# Reading mutations in a minibinder for a YgiT-type zinc finger protein

The target is a bacterial YgiT-type zinc finger protein, or possibly one domain of it.

Target sequence: MKHICPNCEKITNVQHIKTDEDITIKGKRINVPVEYYRCLECGGEFDDPKSNHDPLAIAYKEYRRSHATGPV

Its binding site combines a loop at P6 and N7, an acidic region including E21, E45 and D54, and a helical face running from L56 to R64.

The starting design is a helical minibinder of 94 residues: MSFDEFFREIEESLKKASGKSSDRVRKLIRKISRFAESLRKSNKNVSSLSAEEAARMLVSFLKENGLMRVFRKALQNAGGPPEVAEEILRALAQ

Here is the predicted structure of the unmutated complex.
């Protein structure tokens, strides 16, 4: 499939990747689903700009849910 | 922390990461620097904005350009200042 690679700054062939990753928030590992492209020309990884899926946001919200006591 | 301090700290943190990394991180730094400069040119009062507002603008820019993954990985490698990381996380949570 083809997408604009932000590193190559042109349309390239890309691999679509769906997997799970551990994202560390304030020392805690949080496993979240991730979806991204890998450019087959430079190996750079990037997001679909049209996607609502943001793994860092998901990880942070889960971190806050699991560890949050609101500071007073 | 101010708008200008926020972007200065981001760029410095990413430059540390670029010492072991590829062209991708250097291009990321350039894109962030150009974005910050374009904001300064388009808004006379940008220097009065907070780091929280700057972080929201940066996150929006990164998402629109597919750069969130490169940014996250580069910042994690750099071990950037806790204040900057916290502002980014806060921007993501709304």
């Amino acid at each position: 499939m083809k997408h604009i690679c932000p590193n190559c700054e042109k349309i390239t062939n890309v691999q679509h990747i769906k997997t799970d990753e551990d994202i560390t928030i304030k020392g805690k590992r949080i496993n979240v689903p991730v979806e991204y492209y890998r450019c087959l020309e430079c190996g750079g990884e990037f997001d679909d700009p049209k996607s609502n899926h943001d793994p860092l946001a998901i990880a942070y919200k889960e971190y806050r849910r699991s560890h949050a006591t609101g500071p007073v | 922390m101010s708008f200008d301090e926020f972007f200065r700290e981001i760029e410095e943190s990413l430059k540390k990461a670029s010492g072991k990394s590829s062209d991708r991180v250097r291009k990321l730094i350039r894109k962030i620097s150009r974005f910050a400069e374009s904001l300064r040119k388009s808004n006379k009062n940008v220097s009065s904005l907070s780091a929280e507002e700057a972080a929201r603008m940066l996150v929006s820019f990164l998402k629109e350009n597919g750069l969130m993954r490169v940014f996250r990985k580069a910042l994690q490698n750099a071990g950037g200042p806790p204040e900057v990381a916290e502002e980014i996380l806060r921007a993501l949570a709304q």

All structures and binding outcomes here are computed predictions, not measurements. Mutations are always in the binder, and each mutant is made from and compared with the baseline, the best design so far.

## K63R

Problem: Does predicted binding get better or worse with K63R?

Solution: Most likely neither, so K63 stays. Either side chain reaches from binder helix 3 to form a salt bridge with target D54, which suggests their shared positive charge is enough.

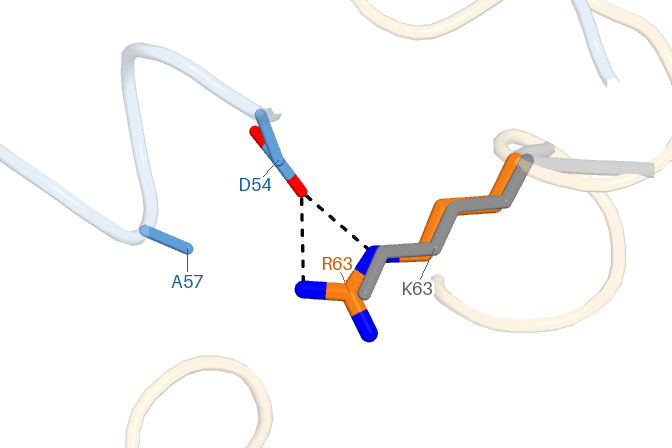
K63R near target D54 and A57, with the old side chain gray, the new one orange and target residues blue. These views use one predicted model apiece and draw its polar contacts as dashes; the description keeps to bonds found in a majority of the models.

## L92M

Problem: Is L92M predicted to improve on the baseline?

Solution: No, it is roughly equal and is not kept. In binder helix 5, methionine still rests against target L56 and A57. It also reaches target D54, while binder K63 loses its packing there.

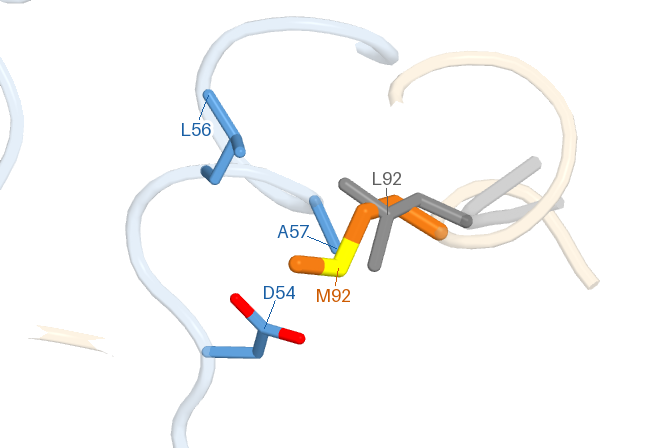
L92M beside target D54, L56 and A57.

## L92V

Problem: Does L92V reduce the binder's predicted affinity?

Solution: No, predicted affinity increases, and this mutant becomes the baseline. Valine meets target L56 and A57 just as leucine does, so the contacts do not explain the gain. A shorter side chain may simply fit more comfortably.

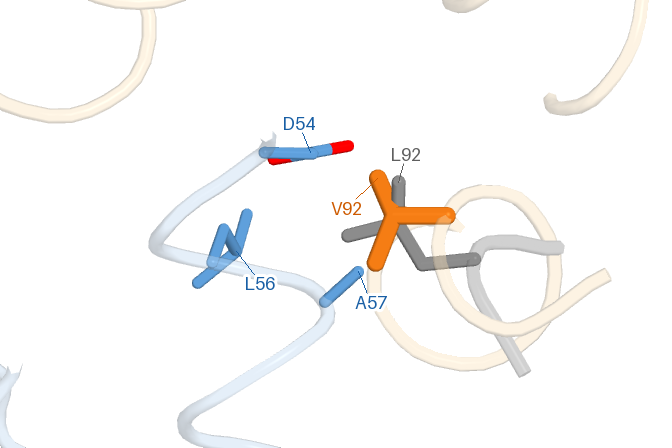
L92V beside target D54, L56 and A57.

## A93L

Problem: What is the expected binding outcome of A93L?

Solution: Likely improved, so A93L joins the baseline. Alanine in binder helix 5 touches only target Y60, whereas leucine also reaches A57, K61 and R64. Covering more of the target helix with a nonpolar side chain plausibly outweighs a lost hydrogen bond between binder E86 and target Y60.

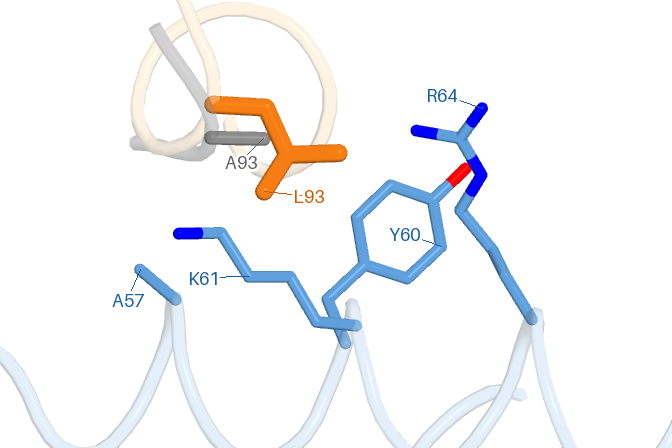
A93L with target A57, Y60, K61 and R64.

## R69Y

Problem: Is R69Y likely to hurt the interaction?

Solution: Yes, it is predicted to hurt, so R69 stays. This arginine in binder helix 4 forms salt bridges with target E21 and E45 and a hydrogen bond with Y36. Tyrosine gives these up, though it hydrogen-bonds to target E21 and adds contact with F46. A neutral ring probably suits this acidic patch less well.

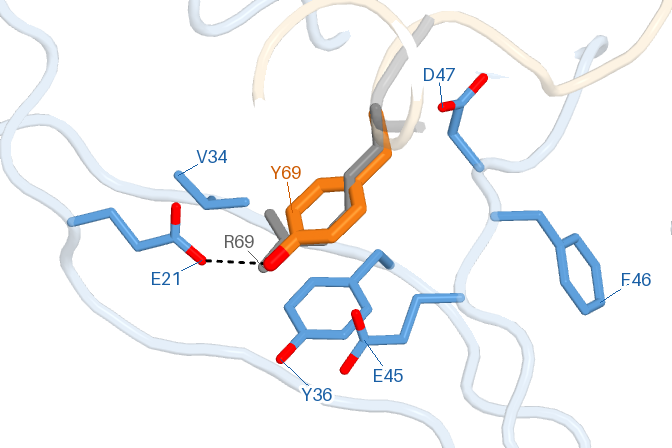
R69Y among target E21, Y36, E45 and F46.

## D23K

Problem: Does D23K undermine what the baseline does well?

Solution: No, it keeps pace in the prediction, and the baseline stands. Either residue in binder helix 2 only grazes target N7, which may be why reversing the charge matters little.

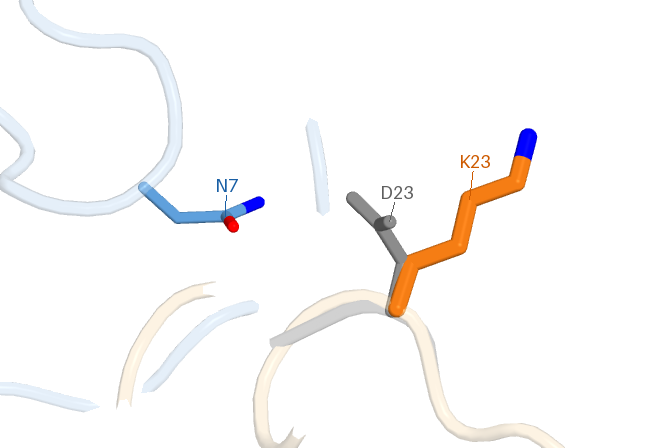
D23K near target N7.

## K63N+G66H+L89M+L93W

Problem: Does predicted binding get better or worse with K63N+G66H+L89M+L93W?

Solution: Far worse, most likely, and the mutant is dropped. Binder N63 loses the salt bridge to target D54. In the binder loop, H66 leans on target F46 and P49 but lacks glycine's backbone hydrogen bond to D47. Binder M89 keeps leucine's partners, while W93 loses target A57 and R64. The hydrogen bond from binder R69 to target Y36 also disappears. No single mutation can be blamed.

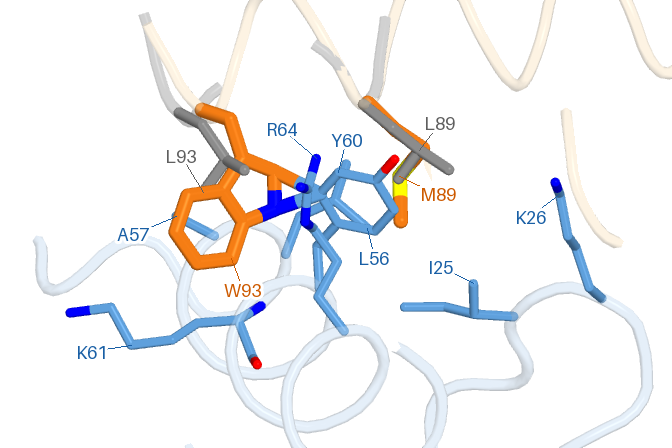
L93W and L89M with target I25, L56, Y60 and K61.

## K27H+G66K+R69K+Q76N

Problem: Is K27H+G66K+R69K+Q76N predicted to be an improvement?

Solution: No, it is a large step backward and is discarded. Binder positions 27, 66 and 69 lose their hydrogen bonds to target N7, D47 and Y36, respectively, although K69 keeps the salt bridges. Binder N76 gains hydrogen bonds to the backbone of target D22 and T24, and several other contacts shift. The losses apparently dominate, but their effects cannot be separated.

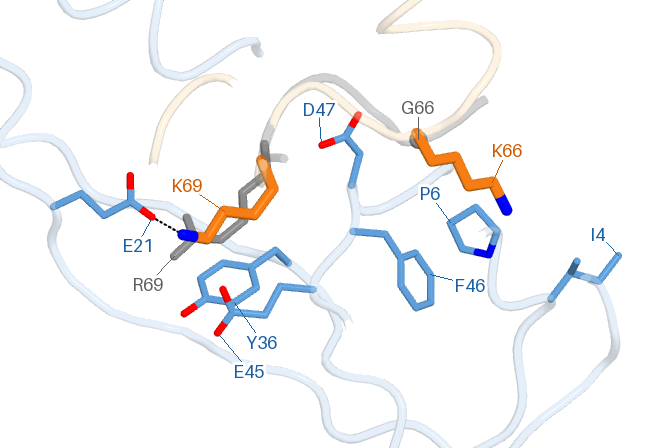
R69K and G66K with target P6, E21, Y36, E45 and D47.

## R69A

Problem: Does R69A reduce predicted affinity?

Solution: Yes, predicted affinity falls sharply, so R69 stays. Alanine retains the backbone hydrogen bond to target D47, but loses the salt bridges to E21 and E45 and the hydrogen bond to Y36. Binder K73 picks up target E45, apparently without making up for arginine's polar network.

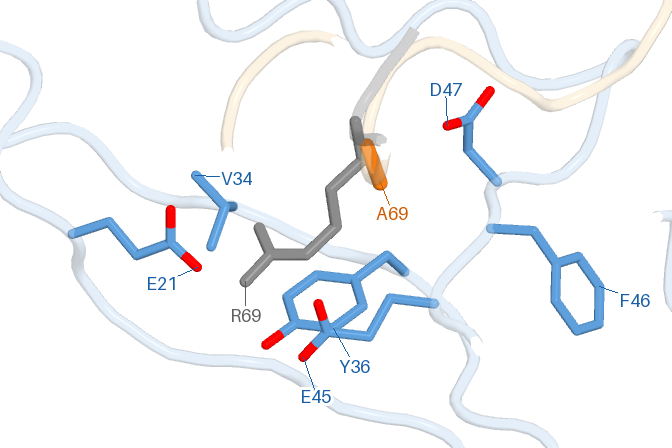
R69A among target E21, Y36, E45 and D47.

## E64I

Problem: What binding outcome is expected for E64I?

Solution: Likely comparable to the baseline, which is unchanged. Whether charged or nonpolar, this residue in binder helix 3 merely brushes target P49.

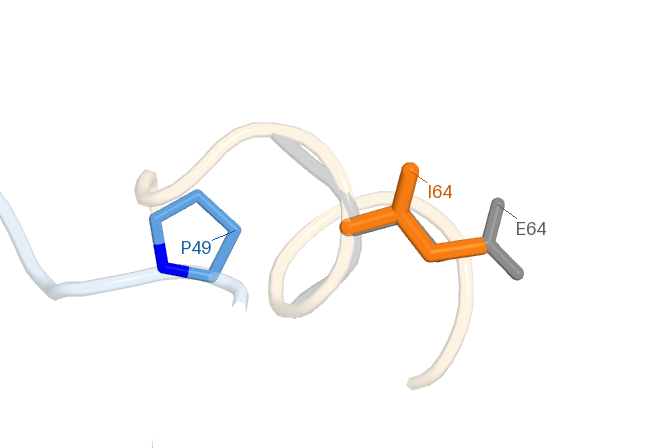
E64I near target P49.

## G19A+R24Q+K63R+E86D

Problem: Is G19A+R24Q+K63R+E86D likely to hurt the interaction?

Solution: No, it is predicted to help, and all four mutations enter the baseline. In binder helix 2, Q24 still lies against target N7 and G44, but its hydrogen bond goes to the backbone of E45 instead of C42. Binder R63 and D86 preserve salt bridges to target D54 and K26, respectively, and position 19 in helix 1 has no lasting contact. The relocated hydrogen bond might contribute, but no mutant isolates it.

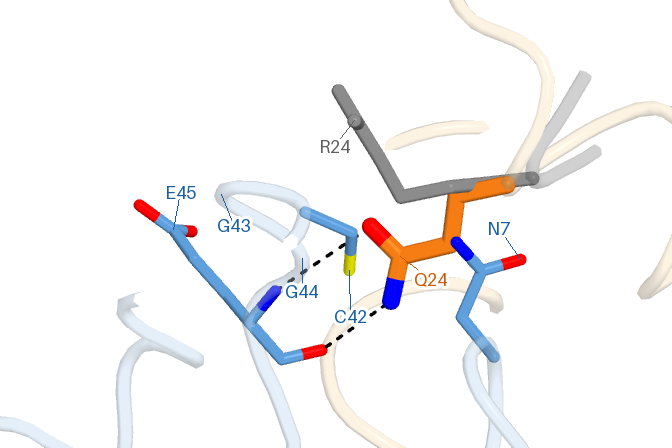
R24Q with target N7, C42, G44 and E45.

## D23S+Q24N+R69K+D86W

Problem: Does D23S+Q24N+R69K+D86W undermine the baseline?

Solution: Yes, predicted binding suffers, and the mutant is set aside. Binder N24 hydrogen-bonds to target N7 but lets go of G44 and E45, and binder K69 again lacks the hydrogen bond to target Y36. Binder W86 trades a salt bridge for packing against target K26 and Y60, while position 23 remains peripheral. Any of these losses could matter.

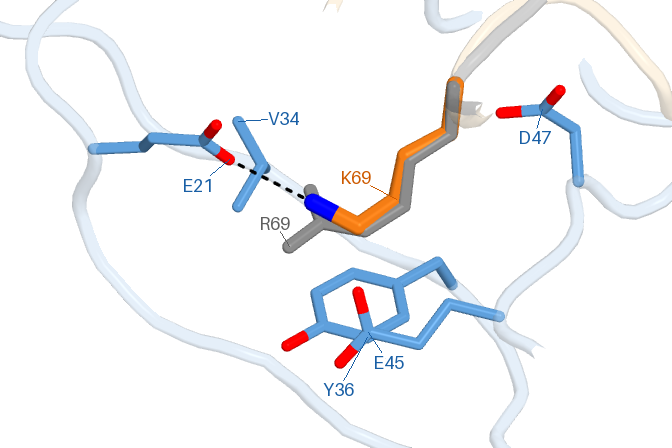
R69K among target E21, Y36, E45 and D47.

## V70A

Problem: Does predicted binding get better or worse with V70A?

Solution: Most likely neither, so V70 stays. This position in binder helix 4 has only a glancing contact with target E45 before and after, presumably leaving little to lose.

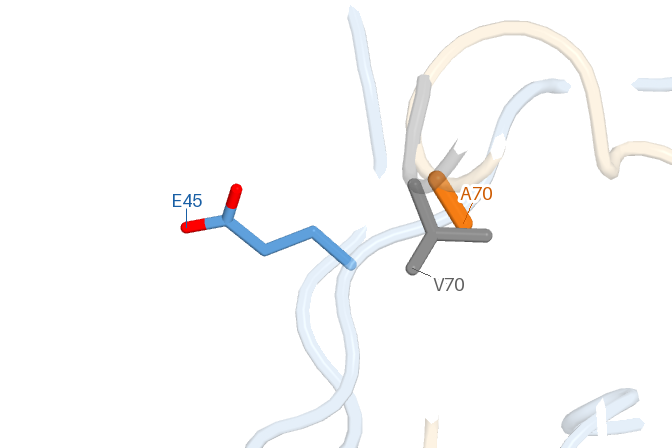
V70A near target E45.

## Q24R+M68Y+V70R+L93D

Problem: Is Q24R+M68Y+V70R+L93D predicted to improve on the baseline?

Solution: No, it is far worse and is dropped. Binder D93 gains a salt bridge to target R64 but loses contact with A57 and K61. Binder Y68 hydrogen-bonds to target D54, while the backbone bonds from binder positions 66 and 68 to target D47 vanish. Binder R24 returns to target C42, and position 70 stays marginal. Hydrogen bonds to the backbone of target P6 and N7 also go, suggesting broad disruption that cannot be pinned on one mutation.

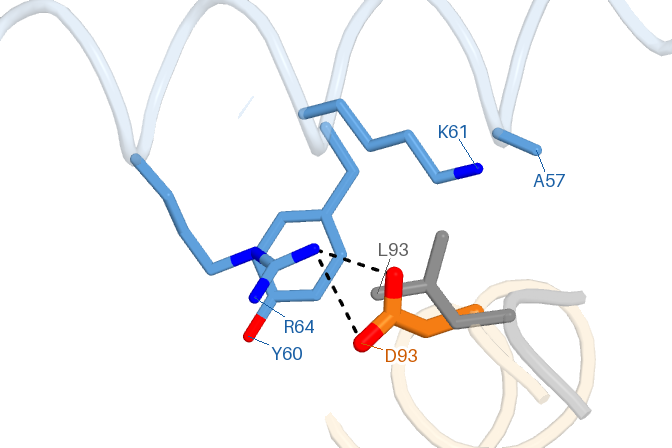
L93D with target A57, Y60, K61 and R64.

## I88V

Problem: Does I88V reduce predicted affinity?

Solution: No, predicted affinity holds steady, and I88 stays. Both side chains in binder helix 5 only skim target L56, so the missing carbon probably contributes little.

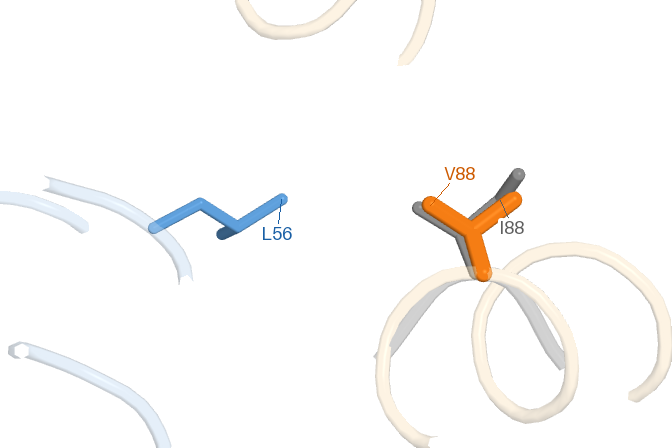
I88V near target L56.

## Q24E+K27S+R63L+L93F

Problem: What is the expected binding outcome of Q24E+K27S+R63L+L93F?

Solution: Likely impaired, so the baseline stands. Binder E24 keeps the hydrogen bond to target E45, but positions 24 and 27 both largely release target N7. Binder L63 touches target D54 without a salt bridge, and binder F93 loses target A57. The decline may reflect several of these changes.

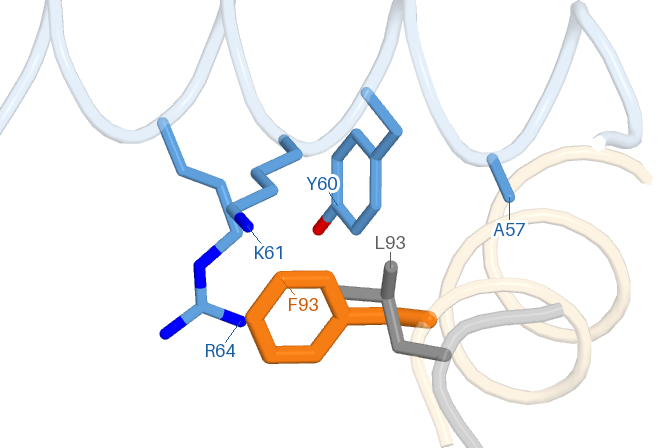
L93F with target A57, Y60, K61 and R64.

## A85E

Problem: Is A85E likely to hurt the interaction?

Solution: No, the modelled interaction stays about the same, and A85 is retained. Neither residue at this spot in binder helix 5 makes persistent contact with the target.

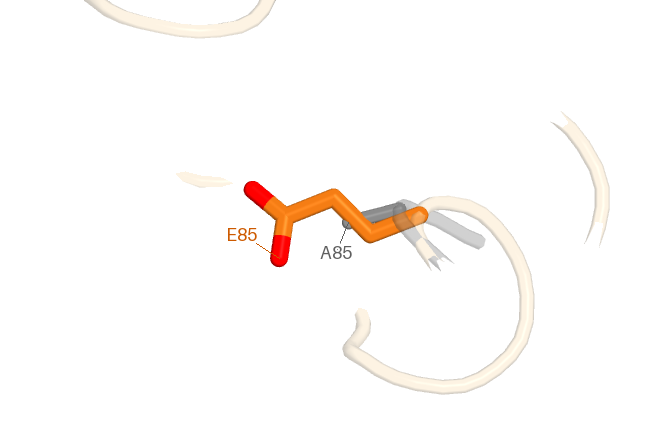
A85E, with no target residue close enough to be drawn.

## M57L

Problem: Does M57L undermine what the baseline does well?

Solution: No, it is predicted to keep pace, and the baseline is unchanged. In binder helix 3, neither methionine nor leucine consistently engages the target.

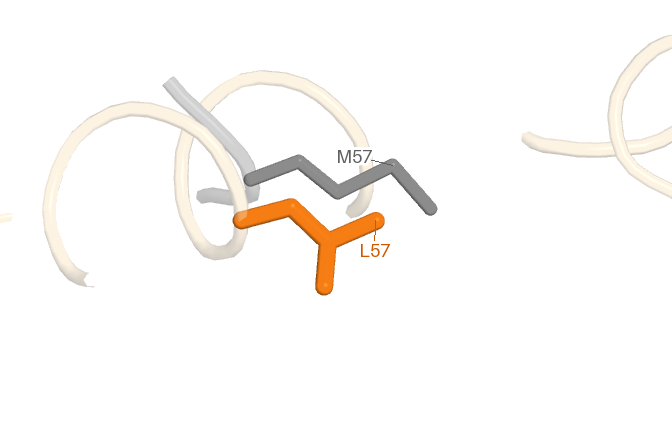
M57L, with no target residue near enough to show.

## The resulting design

The best design carries G19A+R24Q+K63R+E86D+L92V+A93L. It is predicted to bind far better than the start, through a confidently modelled interface.

Final sequence: MSFDEFFREIEESLKKASAKSSDQVRKLIRKISRFAESLRKSNKNVSSLSAEEAARMLVSFLRENGLMRVFRKALQNAGGPPEVADEILRAVLQ

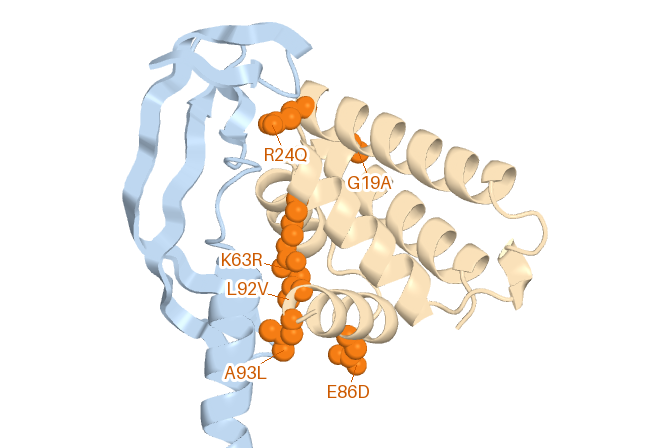
The final complex, with the target pale blue, the binder pale orange and side chains that differ from the start as orange spheres.

## What this target wants from a binder

The predictions favor arginine at binder position 69, where it engages target E21, E45 and Y36 together. Against the target helix, they favor aliphatic side chains: compact valine at binder position 92 and leucine at 93, alongside the retained L89.

The best design also keeps backbone hydrogen bonds from binder G66 and M68 to target D47, and binder Q24, K27 and K31 along the target's P6 and N7 loop. Its charges complement the site, with binder position 63 (lysine or arginine) facing target D54, binder R72 and K73 facing target E21, and an acidic residue at binder position 86 facing target K26.

The predictions argue against tyrosine or alanine at binder position 69. Lysine there, replacements for G66, an uncharged residue at 63, and aromatic or acidic residues at 93 also look unfavorable, though they appear only in combinations. The single mutations at binder positions 23, 57, 64, 70, 85 and 88, which have little or no target contact, make little predicted difference.